# Side-chain swaps in a nanobody against a LAGLIDADG homing endonuclease domain protein

The helical site on this target, a homing endonuclease LAGLIDADG domain-containing protein, posed a problem of mixed chemistry. Glutamates, basic side chains, an asparagine and several hydrophobic residues lay close together, so a binder had to cover nonpolar surface while accommodating charges of both signs.

Target sequence: MGSRPNKLNLAYIAGFLDGDGSLMLQVKRRSDIKKGWRLMATICFYQDSHHDKPLYWIRKQLDIGYISKRNDNITELRINGFEQIGQILEELLPFLRFKKRQARKMIKCLNFLLVKGKNLGKQDCEKIIDYLQSVQNLNYRSHHKRTRKDLLKIFGLTP

Starting nanobody: QVQLVESGGGSVQAGGSLRLSCAASGKLILVLYLGWFRQAPGKEREGVAALDRVDGDTYYADSVKGRFTVSLDNAKNTVYLQMNSLKPEDTALYYCAAKLISDGITIDPSKYDYWGQGTQVTVSA

Here is the predicted structure of the unmutated complex.
Amino acid sequence: MGSRPNKLNLAYIAGFLDGDGSLMLQVKRRSDIKKGWRLMATICFYQDSHHDKPLYWIRKQLDIGYISKRNDNITELRINGFEQIGQILEELLPFLRFKKRQARKMIKCLNFLLVKGKNLGKQDCEKIIDYLQSVQNLNYRSHHKRTRKDLLKIFGLTP
Amino acid sequence: QVQLVESGGGSVQAGGSLRLSCAASGKLILVLYLGWFRQAPGKEREGVAALDRVDGDTYYADSVKGRFTVSLDNAKNTVYLQMNSLKPEDTALYYCAAKLISDGITIDPSKYDYWGQGTQVTVSA
Repeated sequence: MGSRPNKLNLAYIAGFLDGDGSLMLQVKRRSDIKKGWRLMATICFYQDSHHDKPLYWIRKQLDIGYISKRNDNITELRINGFEQIGQILEELLPFLRFKKRQARKMIKCLNFLLVKGKNLGKQDCEKIIDYLQSVQNLNYRSHHKRTRKDLLKIFGLTP
Repeated sequence: QVQLVESGGGSVQAGGSLRLSCAASGKLILVLYLGWFRQAPGKEREGVAALDRVDGDTYYADSVKGRFTVSLDNAKNTVYLQMNSLKPEDTALYYCAAKLISDGITIDPSKYDYWGQGTQVTVSA
């Protein structure tokens, strides 16, 4: 087990996430796998590429993530992985202000997915759709929201 | 993959207070609820209180509402049961337990997956 960031560093990272980050829970259609879809959870931190040094510090503190520079002068630190994100969000949760509700919903979804693993029945998939909608509805500026009808279709739950 | 260790039990006179502690460790991302249960001699194990580890929502048996409070210290991964206005009928072996998935009644002992060894609470008249 690697070293944990102290409470002061966690509070700083949570403040950064509240201001210049995002929590995303997304479903992707996948024709290359039998069930036809894949879930992805993402924590992303953003910064102007001319002032992106704090993202490298955050990655070092969390000991995870990939940093990339976009062609529009934005640097991203992206973190994926259900268990990893769940653990990070649980540590940040006491210090989050603006994204606390979204983080709670995401943690509960990740808990559900980790416990169920590959044993997902119809009712389980319906619960996942509820989580996806909850997280999407809590994004302040989201302009792309899938309808429940679309989500049911992706999960193969429409006759 | 989850370990639970209770402490804080003991003897107290009726009307008194005790605070039980339960330290949780292991793969806690799997745990949705932490709960307190009790078993008096000759009786079945019953739910006392539970807490949603993520939302902080709390649940209580009717017999303890207003007297007992469950709370969580996230930094220490420790759940507490503050027991006030204790009565002789509260005498029991108290257990901490962890529930992985939300199903059924939140304080139903048959739905909990991991259990501590228990701590004795004795309330004298």

Every structure and binding outcome here came from computation, with no experiment behind it. Residues are numbered sequentially along each chain, without an antibody numbering scheme. Each step was made on, and compared with, the best design up to that point, called the reference.

## L30A, L32P, D52G and I101M

The binder's Leu30 (CDR1) lay against target Leu114 and Val115, and its backbone hydrogen-bonded to Asn111. Binder Leu32 (CDR1) touched target Lys108, Asp52 (CDR2) formed a salt bridge with that lysine, and Ile101 (CDR3) rested on target Val115. The variant was predicted to be a far worse binder than the reference.

It could not be placed reliably. Lost packing, a lost charge pair or a proline-distorted loop could each have contributed.

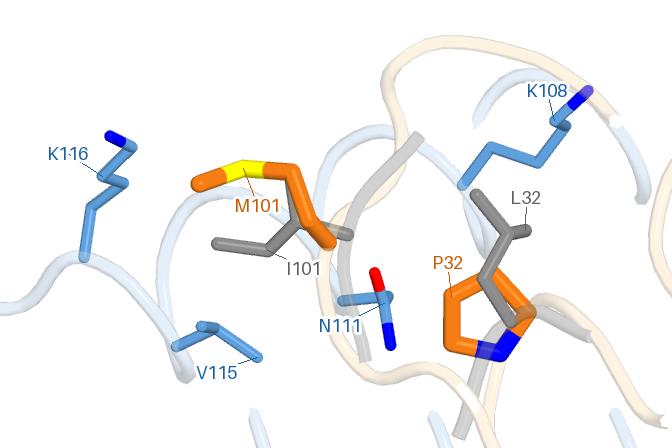
I101M and L32P laid onto the earlier pose near target Lys108, Asn111 and Val115, with old side chains gray, new ones orange and target residues blue. Each close-up shows one of several predicted models, with close polar atoms joined by dashes; the text follows the consensus of the predictions, so the two can differ.

## L100K

The binder's Leu100, in CDR3, leaned on target Val115. With lysine there, the binder outperformed the reference in the model and replaced it.

Lys100 still touched Val115, probably through its hydrocarbon stem. Binder Ile29 and Leu32 gained packing against target Asn111, and binder Ser102 hydrogen-bonded to it. Meanwhile, binder Leu30 and Ile101 eased off target Val115, and binder Val54 off target Ile107. The benefit may have come from the loops settling around the asparagine.

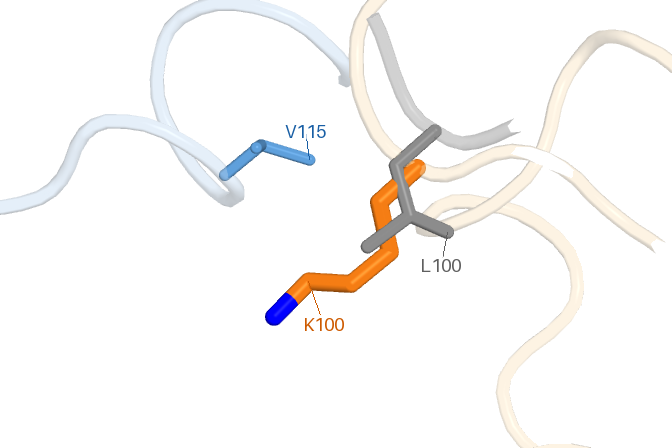
L100K beside target Val115.

## I101T

The binder's Ile101 now only grazed target Val115. After the swap to threonine, predicted affinity was about the same, and the reference stayed.

Thr101 was equally peripheral, which may explain the tolerance. The hydrogen bond to target Asn111 passed from binder Ser102 to the Lys100 backbone, and binder Val54 regained target Ile107.

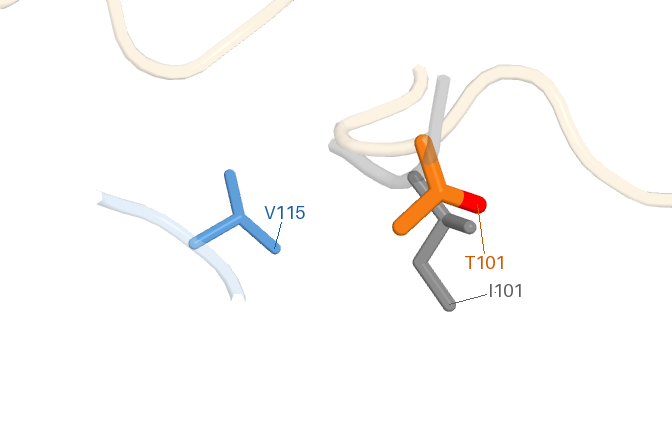
I101T beside target Val115.

## L28Q, L30N, V54W and K100S

Binder Leu28 (CDR1) skimmed target Glu90, the Leu30 backbone bonded to target Asn111, and Lys100 touched target Val115. Binder Val54 (CDR2) sat against target Arg104 and Lys108, with a backbone hydrogen bond to the arginine. The variant was expected to bind far less avidly than the reference.

No dependable pose emerged. Tryptophan may have been too bulky for the valine's place, though its effect could not be separated from the others.

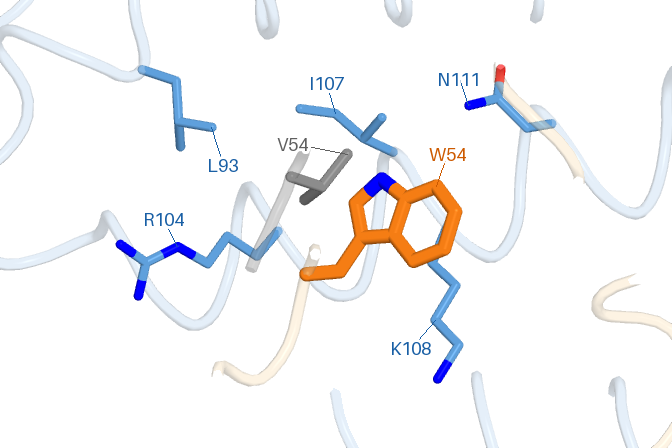
V54W among target Leu93, Arg104, Ile107, Lys108 and Asn111.

## L28V, V54I, D55A and S102G

Binder Leu28 and Val54 had the contacts just described, while Asp55 (CDR2) paired with target Lys108 and Ser102 (CDR3) hydrogen-bonded to target Asn111. Once these swaps were made, the modelled interaction was severely undermined.

The binding geometry became uncertain. Removing a salt bridge and a hydroxyl was a plausible cause, but the milder aliphatic swaps could also have mattered.

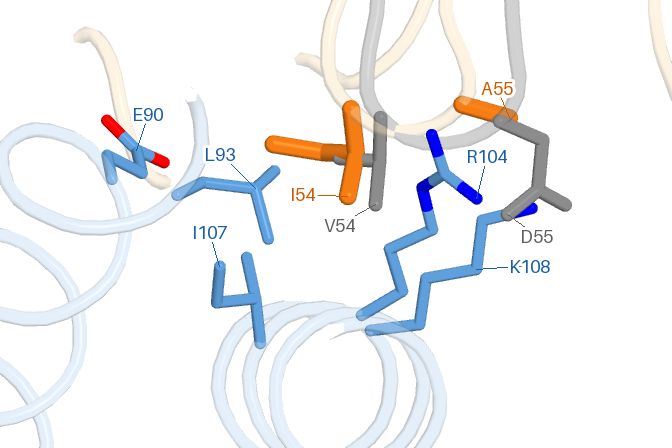
V54I and D55A near target Arg104, Ile107 and Lys108.

## L30F, D52E, K99L and I101T

Binder Leu30 held target Asn111 through its backbone, and Asp52 paired with target Lys108. In CDR3, Lys99 had no lasting target contact and Ile101 brushed target Val115. The variant was a better predicted binder than the reference, and all four swaps were carried forward.

Phe30 traded the backbone bond for packing against target Glu83 and Leu114. Binder Glu52 kept the salt bridge, Leu99 still had no steady partner, and Thr101 settled onto target Val115. Elsewhere, the binder's Lys100 backbone bonded to target Asn111, Val54 gained target Ile107 but lost its bond to Arg104, and binder Leu32 drew back from target Lys108 and Asn111. The ring's broader reach may have helped, although no swap could take sole credit.

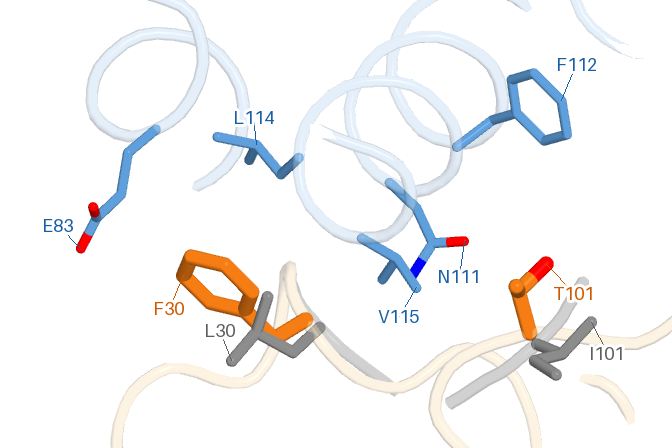
L30F and I101T near target Glu83, Asn111, Leu114 and Val115.

## K100A

The binder's Lys100 touched target Val115 and made a backbone hydrogen bond to Asn111. With alanine there, the binder underperformed the reference in the prediction.

Ala100 kept both interactions, so the contacts did not explain the drop. Since lysine had also beaten leucine, a long side chain with a charged tip may have suited this position.

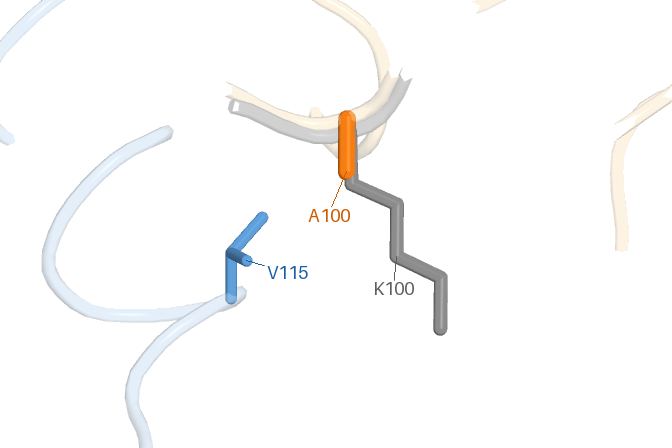
K100A beside target Val115.

## L28F, L32M, E52R and S102T

Binder Glu52 formed a salt bridge with target Lys108. The other binder residues made only glancing contact: Leu28 with target Glu90, Leu32 with target Lys108 and Asn111, and Ser102 with target Lys127. Computed affinity worsened sharply.

The model found no convincing placement. An arginine facing Lys108 would replace attraction with repulsion, a likely contributor that was not tested alone.

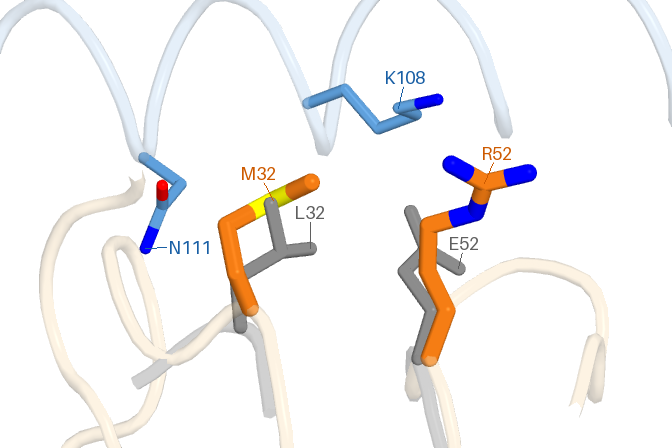
L32M and E52R laid onto the earlier pose beside target Lys108 and Asn111.

## V31A

The binder's Val31, in CDR1, scarcely reached target Asn111. The alanine variant was predicted to bind much less avidly than the reference.

Its pose was unresolved, which so faint a contact did not explain. Valine may have supported the loop shape that presented binder Ile29 and Phe30.

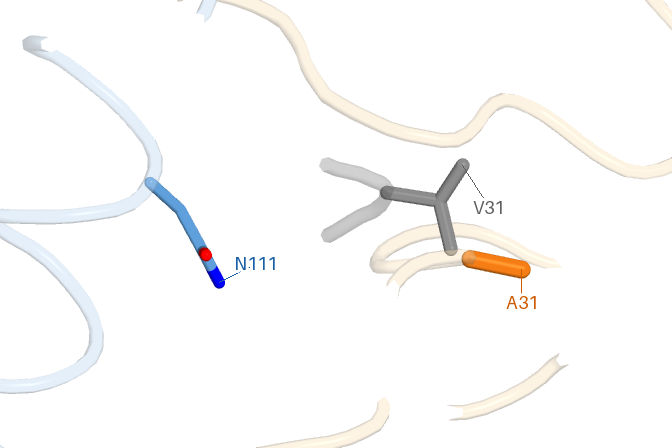
V31A beside target Asn111.

## V31L, R53I, V54S and S102G

In CDR2, binder Arg53 paired with target Glu90, and Val54 nestled against target Arg104, Ile107 and Lys108. Binder Val31 and Ser102 lightly touched target Asn111 and Lys127, respectively. With these swaps made, the predicted interaction was greatly weakened.

No trustworthy complex resulted. The step removed both a charge partner and a hydrophobic contact, and either loss might have been costly.

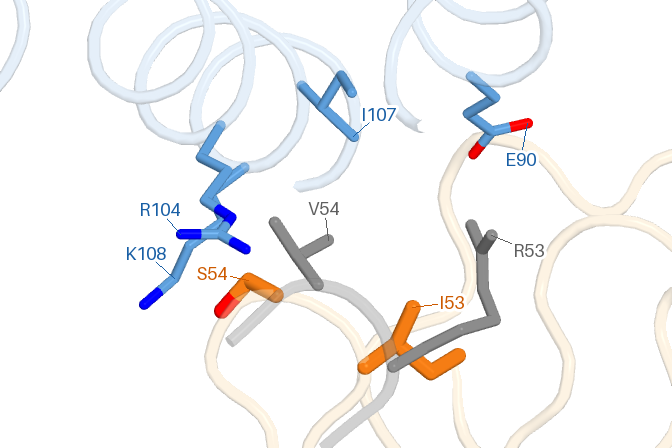
V54S and R53I laid onto the earlier pose near target Glu90, Arg104, Ile107 and Lys108.

## F30T

The binder's Phe30 lay across target Glu83 and Leu114. The threonine variant was modelled as a far worse binder than the reference.

Thr30 recovered the backbone hydrogen bond to target Asn111 but lost the ring's packing. This single swap suggested that a large nonpolar surface was worth more here than that bond.

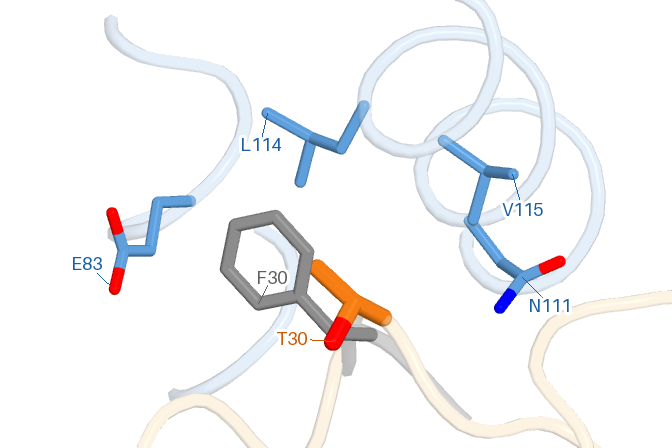
F30T near target Glu83, Asn111, Leu114 and Val115.

## I29L

The binder's Ile29, in CDR1, fitted against target Gly86, Asn111 and Leu114, with a backbone hydrogen bond to the asparagine. With leucine in its place, predicted affinity worsened.

Leu29 kept the hydrogen bond, still met target Gly86 and Leu114, and exchanged packing on Asn111 for Glu83 and Glu90. Binder Lys27 lost its packing against target Glu83. The different branching probably steered nonpolar atoms toward the acidic residues, a poorer match.

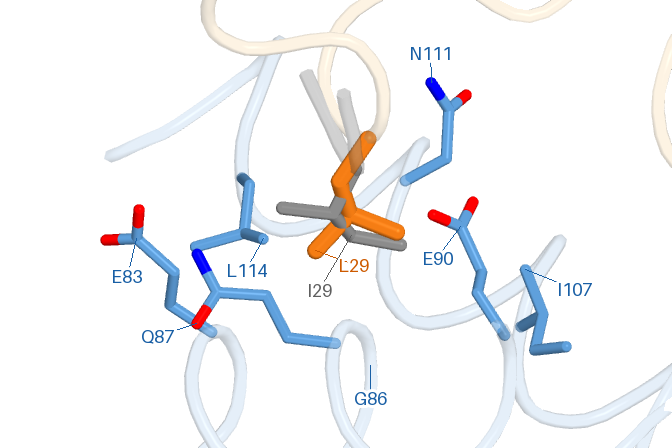
I29L among target Glu83, Gly86, Glu90, Asn111 and Leu114.

## V54R

The binder's Val54 touched target Arg104, Ile107 and Lys108. With arginine there, the binder fell far short of the reference in the model.

No reliable pose was found. A long cation between two basic target residues probably brought both crowding and repulsion.

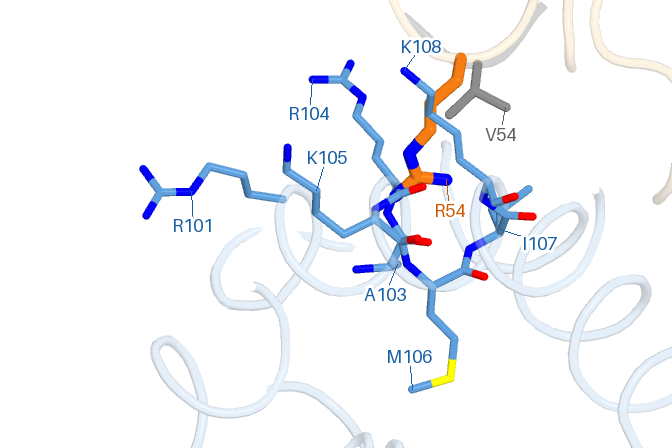
V54R laid onto the earlier pose near target Arg104, Ile107 and Lys108.

## R53Y

The binder's Arg53 formed a salt bridge with target Glu90. After the swap to tyrosine, computed affinity dropped steeply.

The variant's placement was uncertain. Neutral tyrosine could not reproduce the charge pair, which had probably helped anchor CDR2.

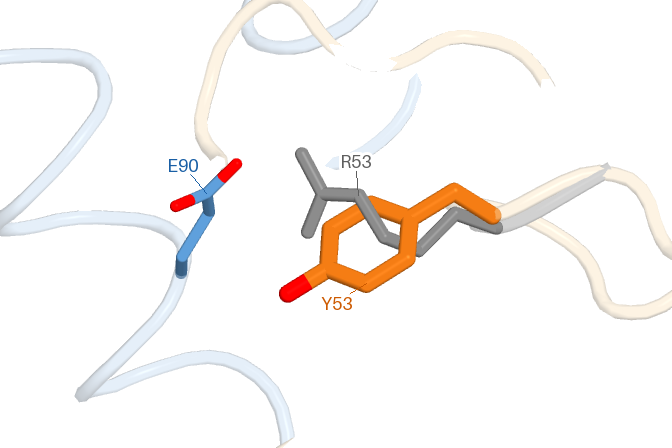
R53Y laid onto the earlier pose beside target Glu90.

## I29K

The binder's Ile29 sat among target Gly86, Asn111 and Leu114. The lysine variant was expected to bind far less avidly than the reference.

It had no well-defined pose. Burying a charge was probably costly at a spot where even leucine had fitted less well.

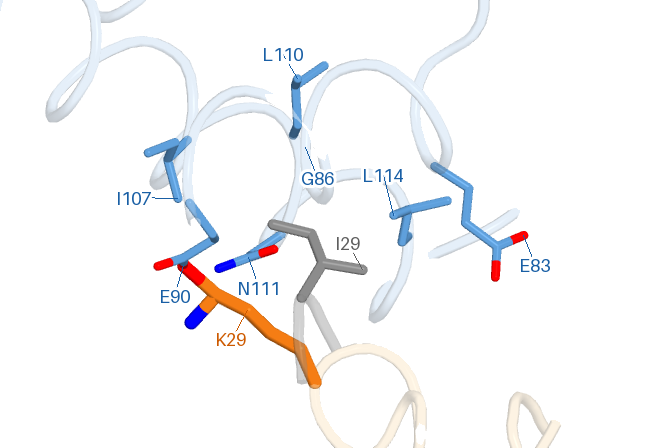
I29K among target Glu83, Gly86, Glu90, Asn111 and Leu114.

## The final design: L30F, D52E, K99L, L100K and I101T

The best design combined L100K with the later set of L30F, D52E, K99L and I101T. It was predicted to bind far better than the start, with moderate confidence in its modelled interface.

Final nanobody: QVQLVESGGGSVQAGGSLRLSCAASGKLIFVLYLGWFRQAPGKEREGVAALERVDGDTYYADSVKGRFTVSLDNAKNTVYLQMNSLKPEDTALYYCAALKTSDGITIDPSKYDYWGQGTQVTVSA

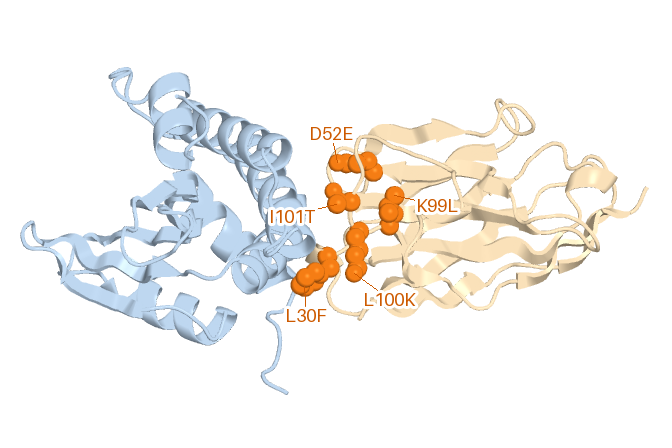
The final complex, with the target pale blue, the binder pale orange and side chains that differ from the start as orange spheres.

## What the predictions favored

The predictions favored hydrophobic contacts flanked by matched charges. On the binder, that meant β-branched Ile29 against target Gly86, Asn111 and Leu114, a large ring at position 30, and compact Val54 against target Ile107 and its basic neighbors. Binder Arg53 paired with target Glu90, and acids at binder positions 52 and 55 with target Lys108, though neither acid was changed alone. Binder Lys27, never varied, paired with target Glu83. In CDR3, lysine was preferred at position 100, its backbone bonding to target Asn111, while threonine was acceptable at 101 beside target Val115.

The single swaps argued against shrinking binder Phe30 or Val31, reshaping or charging Ile29, removing the charge of Arg53, and putting a long cation at position 54. Val31 showed that even a residue with little target contact could be costly to trim.